Reshaping an antibody Fv against a fungal inhibitor I9 domain

A leucine on one of the target's helices stood out at this site, with three antibody side chains gathered against it. The target was the inhibitor I9 domain of subtilisin-like protease 3 from Arthroderma benhamiae. Nothing here was made or assayed; structures and outcomes alike were computed.

Target sequence: SYIVVMKDGVTAEDFDSHISSVAATHSLNKAKRGSETVGHKDSFNINGWRAYNGHFDEATIESILKDDKVNYVEHDRVVKLA

Starting Fv: VH: QVQLQESGPGLVAPSQSLSITCTVSGFSLTDYYVNWVRQPPGKGLEWLGMIDYDGDTYYNSALKSRLSISKDNSKSQVFLKMNSLHTDDTARYYCARKSLLILNYWGQGTTLTVSS VL: DIVLTQSPASLSASVGETVTITCRASGNAYKLLAWYQQKQGKSPQLLVYYINRLADGVPSRFSGSGSGTQYSLKINSLQPEDFGSYYCQHSELSSATFGGGTKLEIK

The predicted pose of the binder on its target:
């Protein structure tokens, strides 16, 4: 599972458009093992900070990172108490 | 902890074949790509190829005819084979885990010397 | 595939100086540009990823920048532990490419 963080200043419209594009790309990527991969899962919007998580293959991650509205992608890792 | 460790023959004669094993721990080969990179003495890093989580392989086009990468998921091992060795193949060989299009974990490397 | 041309090939600088290493890509590298540091006798280590994000534990005196085909690594206030070799790297789904490297020597 991965978290995708958008650049500062990305609007709600741009965010929704990006997620729709990712969903389309995810649907077209046939190389992914495990066709039950969900893709986009949850969206977050906290005072203009916009991010989403999901299960994506590397082909989809490459497409996400090529979108100029994306800041970065990280593993959606378990946060340890500390 | 994510770890990668290379092992190989050390010294090989020209025209022979190289086989290097990358043994990984702390992650599954079904979840990550593994890349091979070499570095001749005193020179820069050269990407050799990679194997994805489904077992598909991709190679440096200049070396593709001599390279073969494979893996055994159950043994947590990735294999690099190179045929028709020449002295220019003398280098330190590394395996590295690729995630999110980044090589974020590297092995220590193993030195191959190609000499008569 | 993208070819990376890194300059300079070698660089001598004094402790406390600011240095900049450049990496030119033969095509648009997007965000898929990383920098690695390799100290003498050691494996390469990730320094910067996605152009300008510092890897864990990397001091803030390092910074990356660039877009399109032009990228830079800047080291402010150079320290003795910073000498070694630096490589830019572009990675796509089915390929990867390293720049030729920059050897940074302390005067």

HC and LC mark the binder's heavy and light chains, numbered sequentially rather than by an antibody scheme. That leucine, target Leu65, lay in a helical stretch from Glu58 to Lys66, beside a strand running from Asn71 to His75. Each variant was built on and compared with the baseline, the best design up to that point.

1. Flag on LC L32V: a large predicted affinity loss. LC Leu32, in CDR-L1, had rested against target Leu65 and Lys66, and with valine the complex could not be modelled reliably. The shorter, beta-branched side chain may have fallen short of the helix.

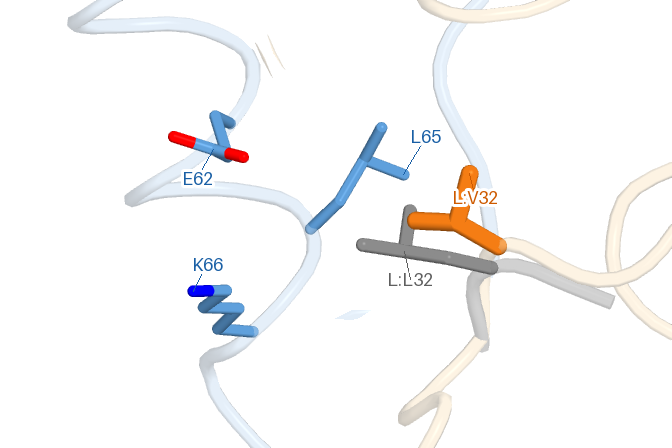
LC L32V near target Glu62, Leu65 and Lys66, with the old side chain gray, the new one orange and target residues blue. Each close-up shows one of several predicted models, with close polar atoms joined by dashes; the text goes by what most predictions agree on, which may be fewer bonds.

2. With LC Y30I, the complex was predicted to form far less readily. LC Tyr30, also in CDR-L1, had lain against target Lys66, while isoleucine gave no dependable binding geometry. A flat ring can cover a lysine's aliphatic stem, so greasiness alone was probably no substitute.

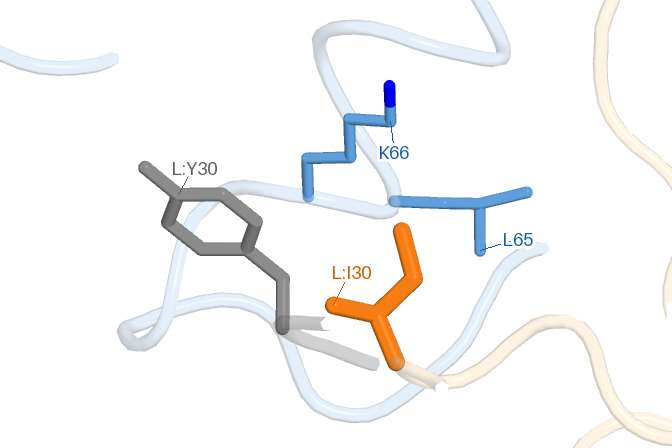
LC Y30I beside target Leu65 and Lys66.

3. HC Y53E rendered the binder more potent at binding in the prediction. The CDR-H2 tyrosine had only grazed target Lys32, Asp57 and Glu58, whereas glutamate formed a salt bridge with target Arg33. Trading an underused ring for a charge pair likely explained the gain, and this became the baseline.

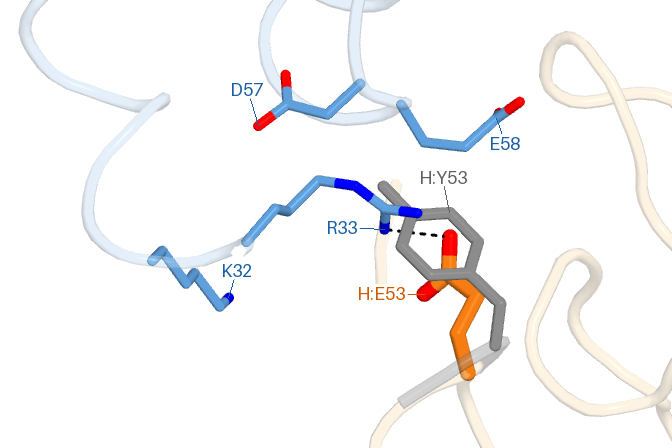
HC Y53E among target Lys32, Arg33, Asp57 and Glu58.

4. For LC L32W, the computed consequence was a large loss in complex formation. Leucine's fit against target Leu65 and Lys66 gave way to an uncertain placement of the Fv. With both valine and tryptophan faring badly, this spot seemed to require a particular size and shape.

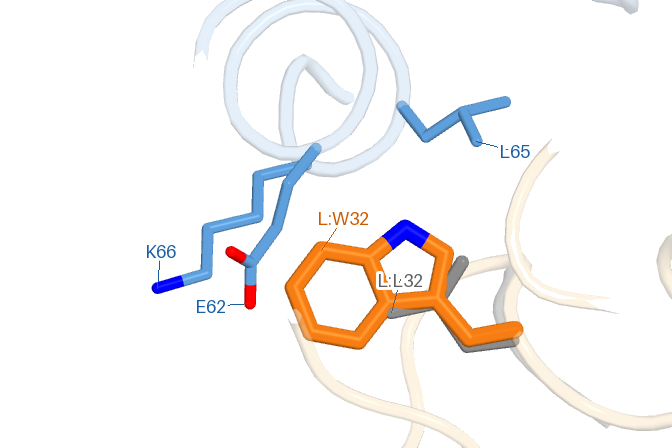
LC L32W near target Glu62, Leu65 and Lys66.

5. Engineered into the baseline, LC Y50K loosened predicted binding severely. LC Tyr50, in CDR-L2, had bridged helix and strand by touching target Leu65, Tyr72 and Val73. Lysine yielded no trustworthy complex, perhaps because a positive charge was costly to bury on that largely nonpolar patch.

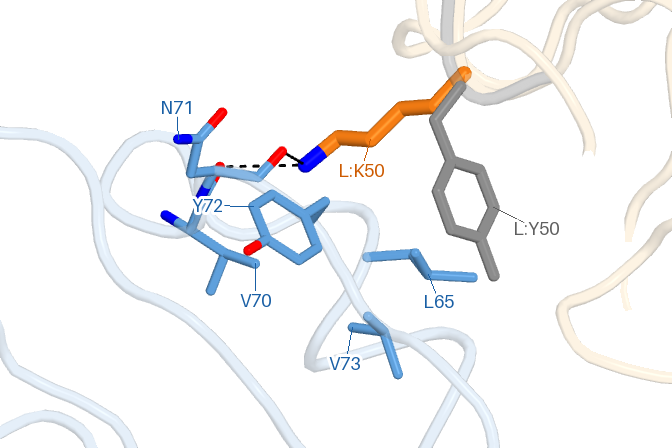
LC Y50K with target Leu65, Tyr72 and Val73.

6. Bottom line on HC L100I/LC Y50R: much poorer predicted binding. HC Leu100, in CDR-H3, had nestled among target Tyr2, Ile61, Val73, Glu74 and His75, with a backbone hydrogen bond to Glu58. The variant had no reliable docking arrangement. Altered branching there, or another cation replacing LC Tyr50, could have been responsible.

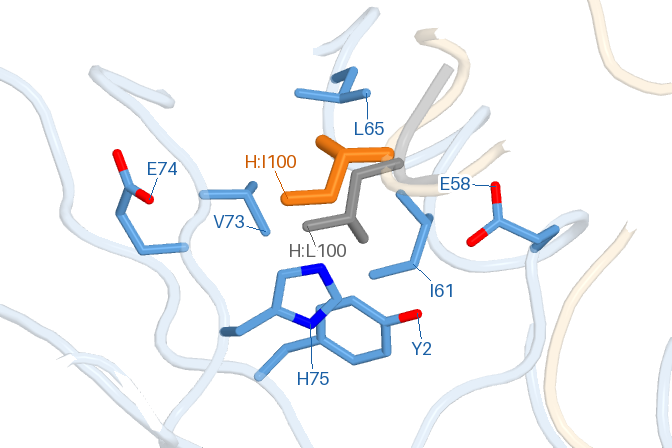
HC L100I surrounded by target Tyr2, Glu58, Ile61, Val73, Glu74 and His75.

7. Flag on LC K31H/R53Y: a large computed drop in affinity. LC Lys31 had touched target Val70 and Asn71 and hydrogen-bonded to the Val70 backbone, despite the like charge of target Lys7 nearby. LC Arg53, in CDR-L2, had leaned on target Tyr72 and paired with Glu74. No credible complex emerged. Both swaps exchanged a long cation for a ring, and their effects could not be separated.

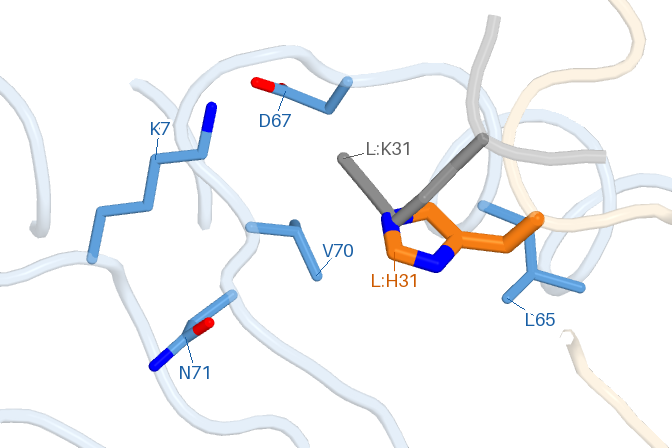
LC K31H near target Lys7, Val70 and Asn71.

8. Given LC Y30G/A96I, the complex was expected to form less readily. Glycine gave up the tyrosine's contact with target Lys66, and LC Lys31 stopped packing against target Val70. LC position 96, in CDR-L3, made no lasting contact as either residue. The missing ring was a plausible cause, though an indirect effect of isoleucine remained possible.

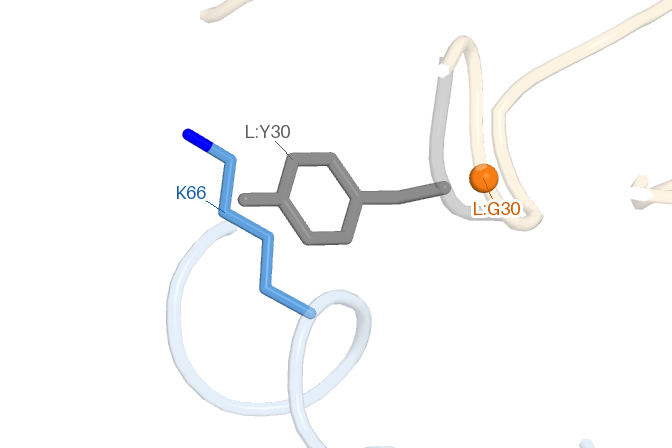
LC Y30G opposite target Lys66.

9. HC Y33N/L101I left the binder less potent in the model. HC Tyr33, in CDR-H1, had covered target Glu58, which asparagine did not hold. HC Leu101, in CDR-H3, had touched target Glu62 and bonded through its backbone to Glu58; isoleucine merely brushed Leu65. HC Leu100 also lost target Ile61. The grip on the helix apparently slipped, despite a new salt bridge from LC Glu92 to target Lys66.

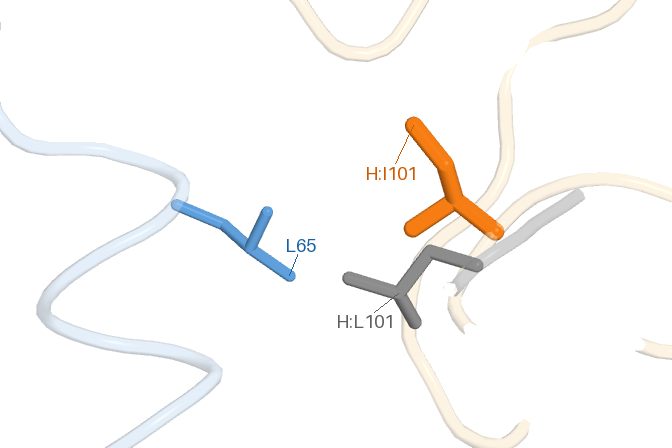
HC L101I near target Leu65, with the old binder laid onto the new pose.

10. LC L93D brought a predicted gain in complex formation. Like leucine, this CDR-L3 aspartate touched target Glu58 and Ala59 and made a backbone hydrogen bond to Glu62, so its own contacts did not explain the result. Elsewhere, LC Glu92 paired with target Lys66 and LC Tyr50 bonded to the target Val73 backbone, hinting at slightly different seating. The swap was carried forward.

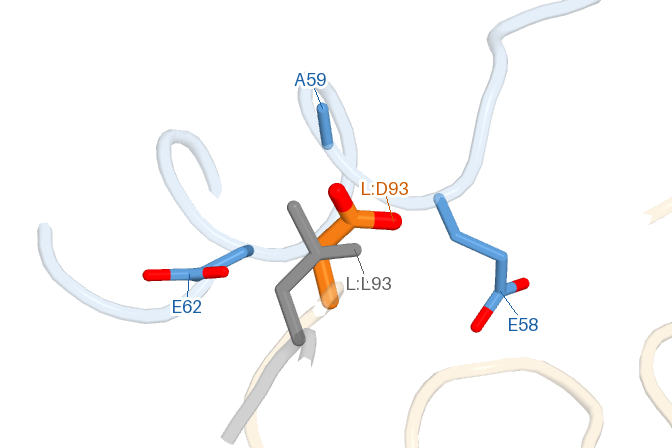
LC L93D against target Glu58, Ala59 and Glu62.

11. Added to the baseline, LC Y49R preserved predicted binding. This framework position traded a hydrogen bond with target Glu74 for a salt bridge, while LC Tyr50 lost its bond to the target Val73 backbone. LC Arg53 had already been seen pairing with Glu74, so another cation may have added little. The baseline kept tyrosine.

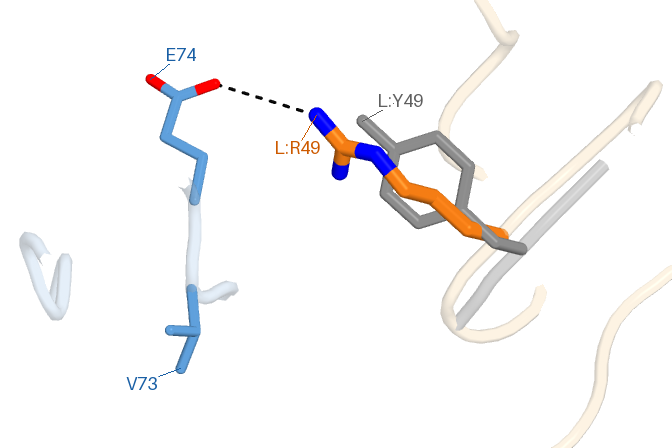
LC Y49R beside target Val73 and Glu74.

12. Bottom line on LC Y30S/E92L: poorer modelled binding. Serine still touched target Lys66, though with less surface to offer than tyrosine. Leucine at LC position 92, in CDR-L3, kept the contact with target Glu62 and removed a like-charge pairing there, but sacrificed the Lys66 salt bridge. Both swaps plausibly weakened the hold on that lysine.

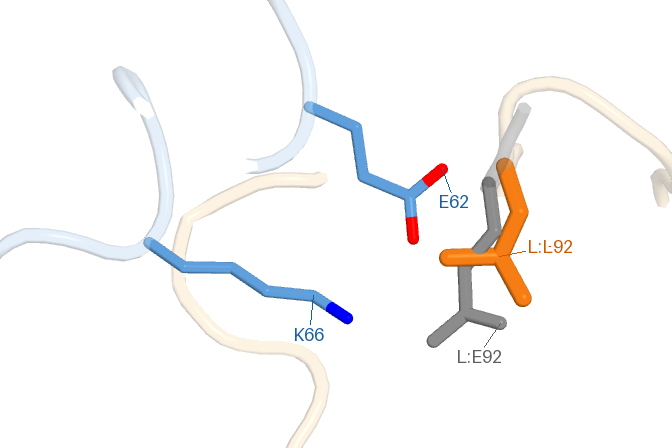
LC E92L with target Glu62 and Lys66.

13. Flag on LC Y50L: a large expected affinity loss. Leucine still reached target Leu65 and Tyr72, but lost both the packing against Val73 and the hydrogen bond to its backbone. HC Leu100 also came off target Ile61, and new backbone bonds made by LC Lys31 did not compensate. A purely nonpolar side chain seemed insufficient here.

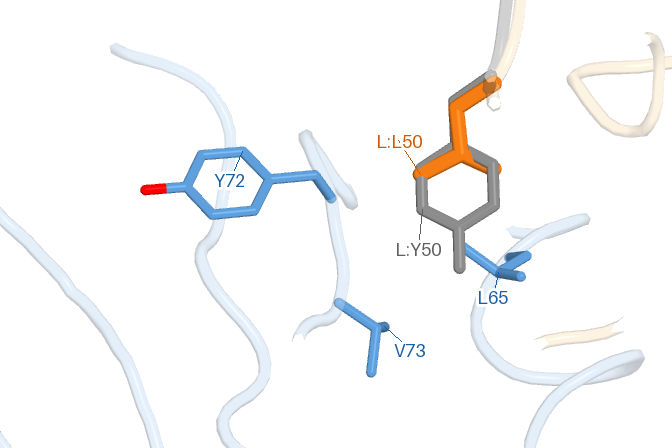
LC Y50L facing target Leu65, Tyr72 and Val73.

14. With HC S99E/LC Y50Q, the complex was predicted to form more readily. In CDR-H3, serine's hydrogen bond to target His75 gave way to glutamate packing against Tyr2 and His75. Glutamine let go of target Tyr72 but retained Leu65, Val73 and the backbone hydrogen bond, suggesting that a neutral donor could stand in for tyrosine. Neither swap was tried alone, and both entered the baseline.

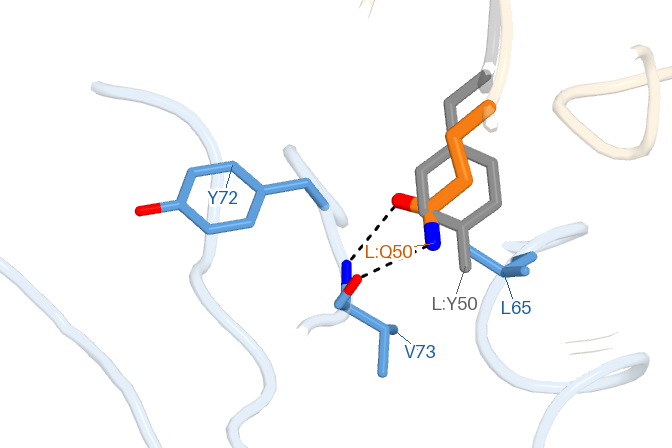
LC Y50Q facing target Leu65, Tyr72 and Val73.

15. HC D54L made the binder neither more nor less potent in the prediction. The CDR-H2 aspartate had scarcely reached target Arg33, while leucine lay against it. LC Lys31 meanwhile lost a hydrogen bond to the target Asn71 backbone. The small changes may have cancelled, and aspartate stayed.

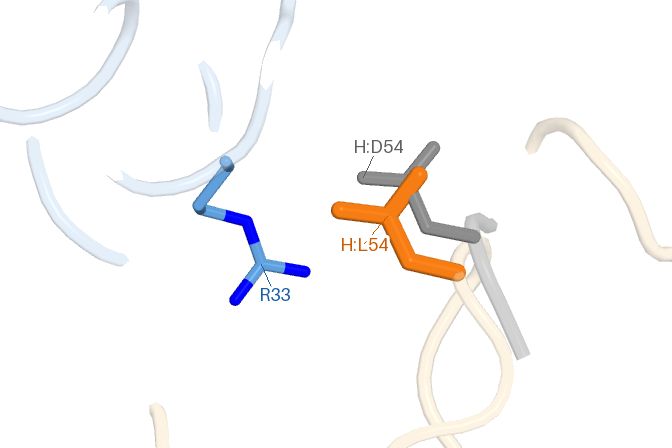
HC D54L next to target Arg33.

16. HC E99Y/LC Y30E produced a large computed loss in complex formation. Tyrosine still touched target Tyr2 and His75, and glutamate still touched target Lys66, without forming a salt bridge. LC Lys31 switched backbone partners. These similar contacts did not account for the size of the drop or show which swap caused it.

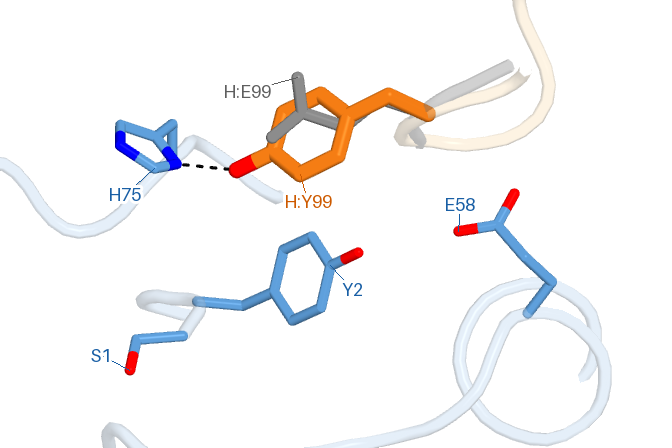
HC E99Y near target Tyr2, Glu58 and His75.

The best design was variant 14, carrying HC Y53E/S99E and LC Y50Q/L93D. It had a confidently modelled interface and far better predicted binding than the start.

Final Fv: VH: QVQLQESGPGLVAPSQSLSITCTVSGFSLTDYYVNWVRQPPGKGLEWLGMIDEDGDTYYNSALKSRLSISKDNSKSQVFLKMNSLHTDDTARYYCARKELLILNYWGQGTTLTVSS VL: DIVLTQSPASLSASVGETVTITCRASGNAYKLLAWYQQKQGKSPQLLVYQINRLADGVPSRFSGSGSGTQYSLKINSLQPEDFGSYYCQHSEDSSATFGGGTKLEIK

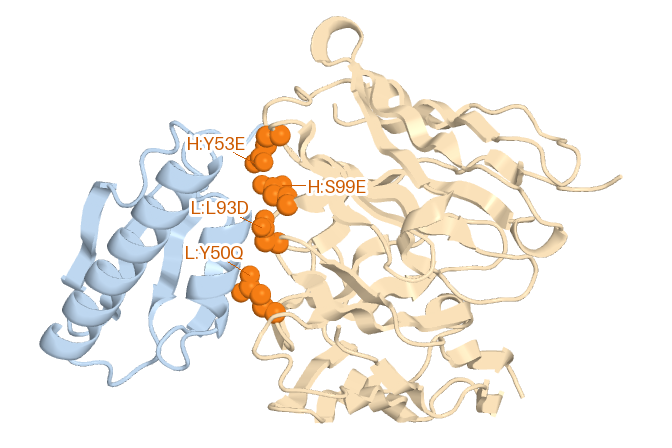
The whole final complex, with the target pale blue, the binder pale orange and side chains that differ from the start as orange spheres.

For this target, the predictions favored a closely fitted nonpolar center. LC Leu32 sat on target Leu65 and Lys66, HC Leu100 spanned Tyr2, Ile61 and Val73, and HC Leu101 and Tyr33 held the helix around Glu58. The evidence was clearest for LC Leu32, since the other three were changed only in pairs. LC position 50 did best with a neutral hydrogen-bond donor, tyrosine or glutamine, reaching the target Val73 backbone.

Around that center, the predictions favored complementary charges: HC Glu53 alongside Asp52 at target Arg33, LC Glu92 with the LC Tyr30 ring at Lys66, and LC Arg53 at Glu74. LC Lys31 supplied a backbone hydrogen bond near target Asn71. Aspartate was preferred over leucine at LC position 93, and glutamate at HC position 99 suited the Tyr2 and His75 edge, at least together with LC Gln50.

They argued against resizing LC Leu32, replacing LC Tyr30, or putting a cation or leucine at LC position 50. Extra contacts at LC position 49 and HC position 54 brought no predicted benefit.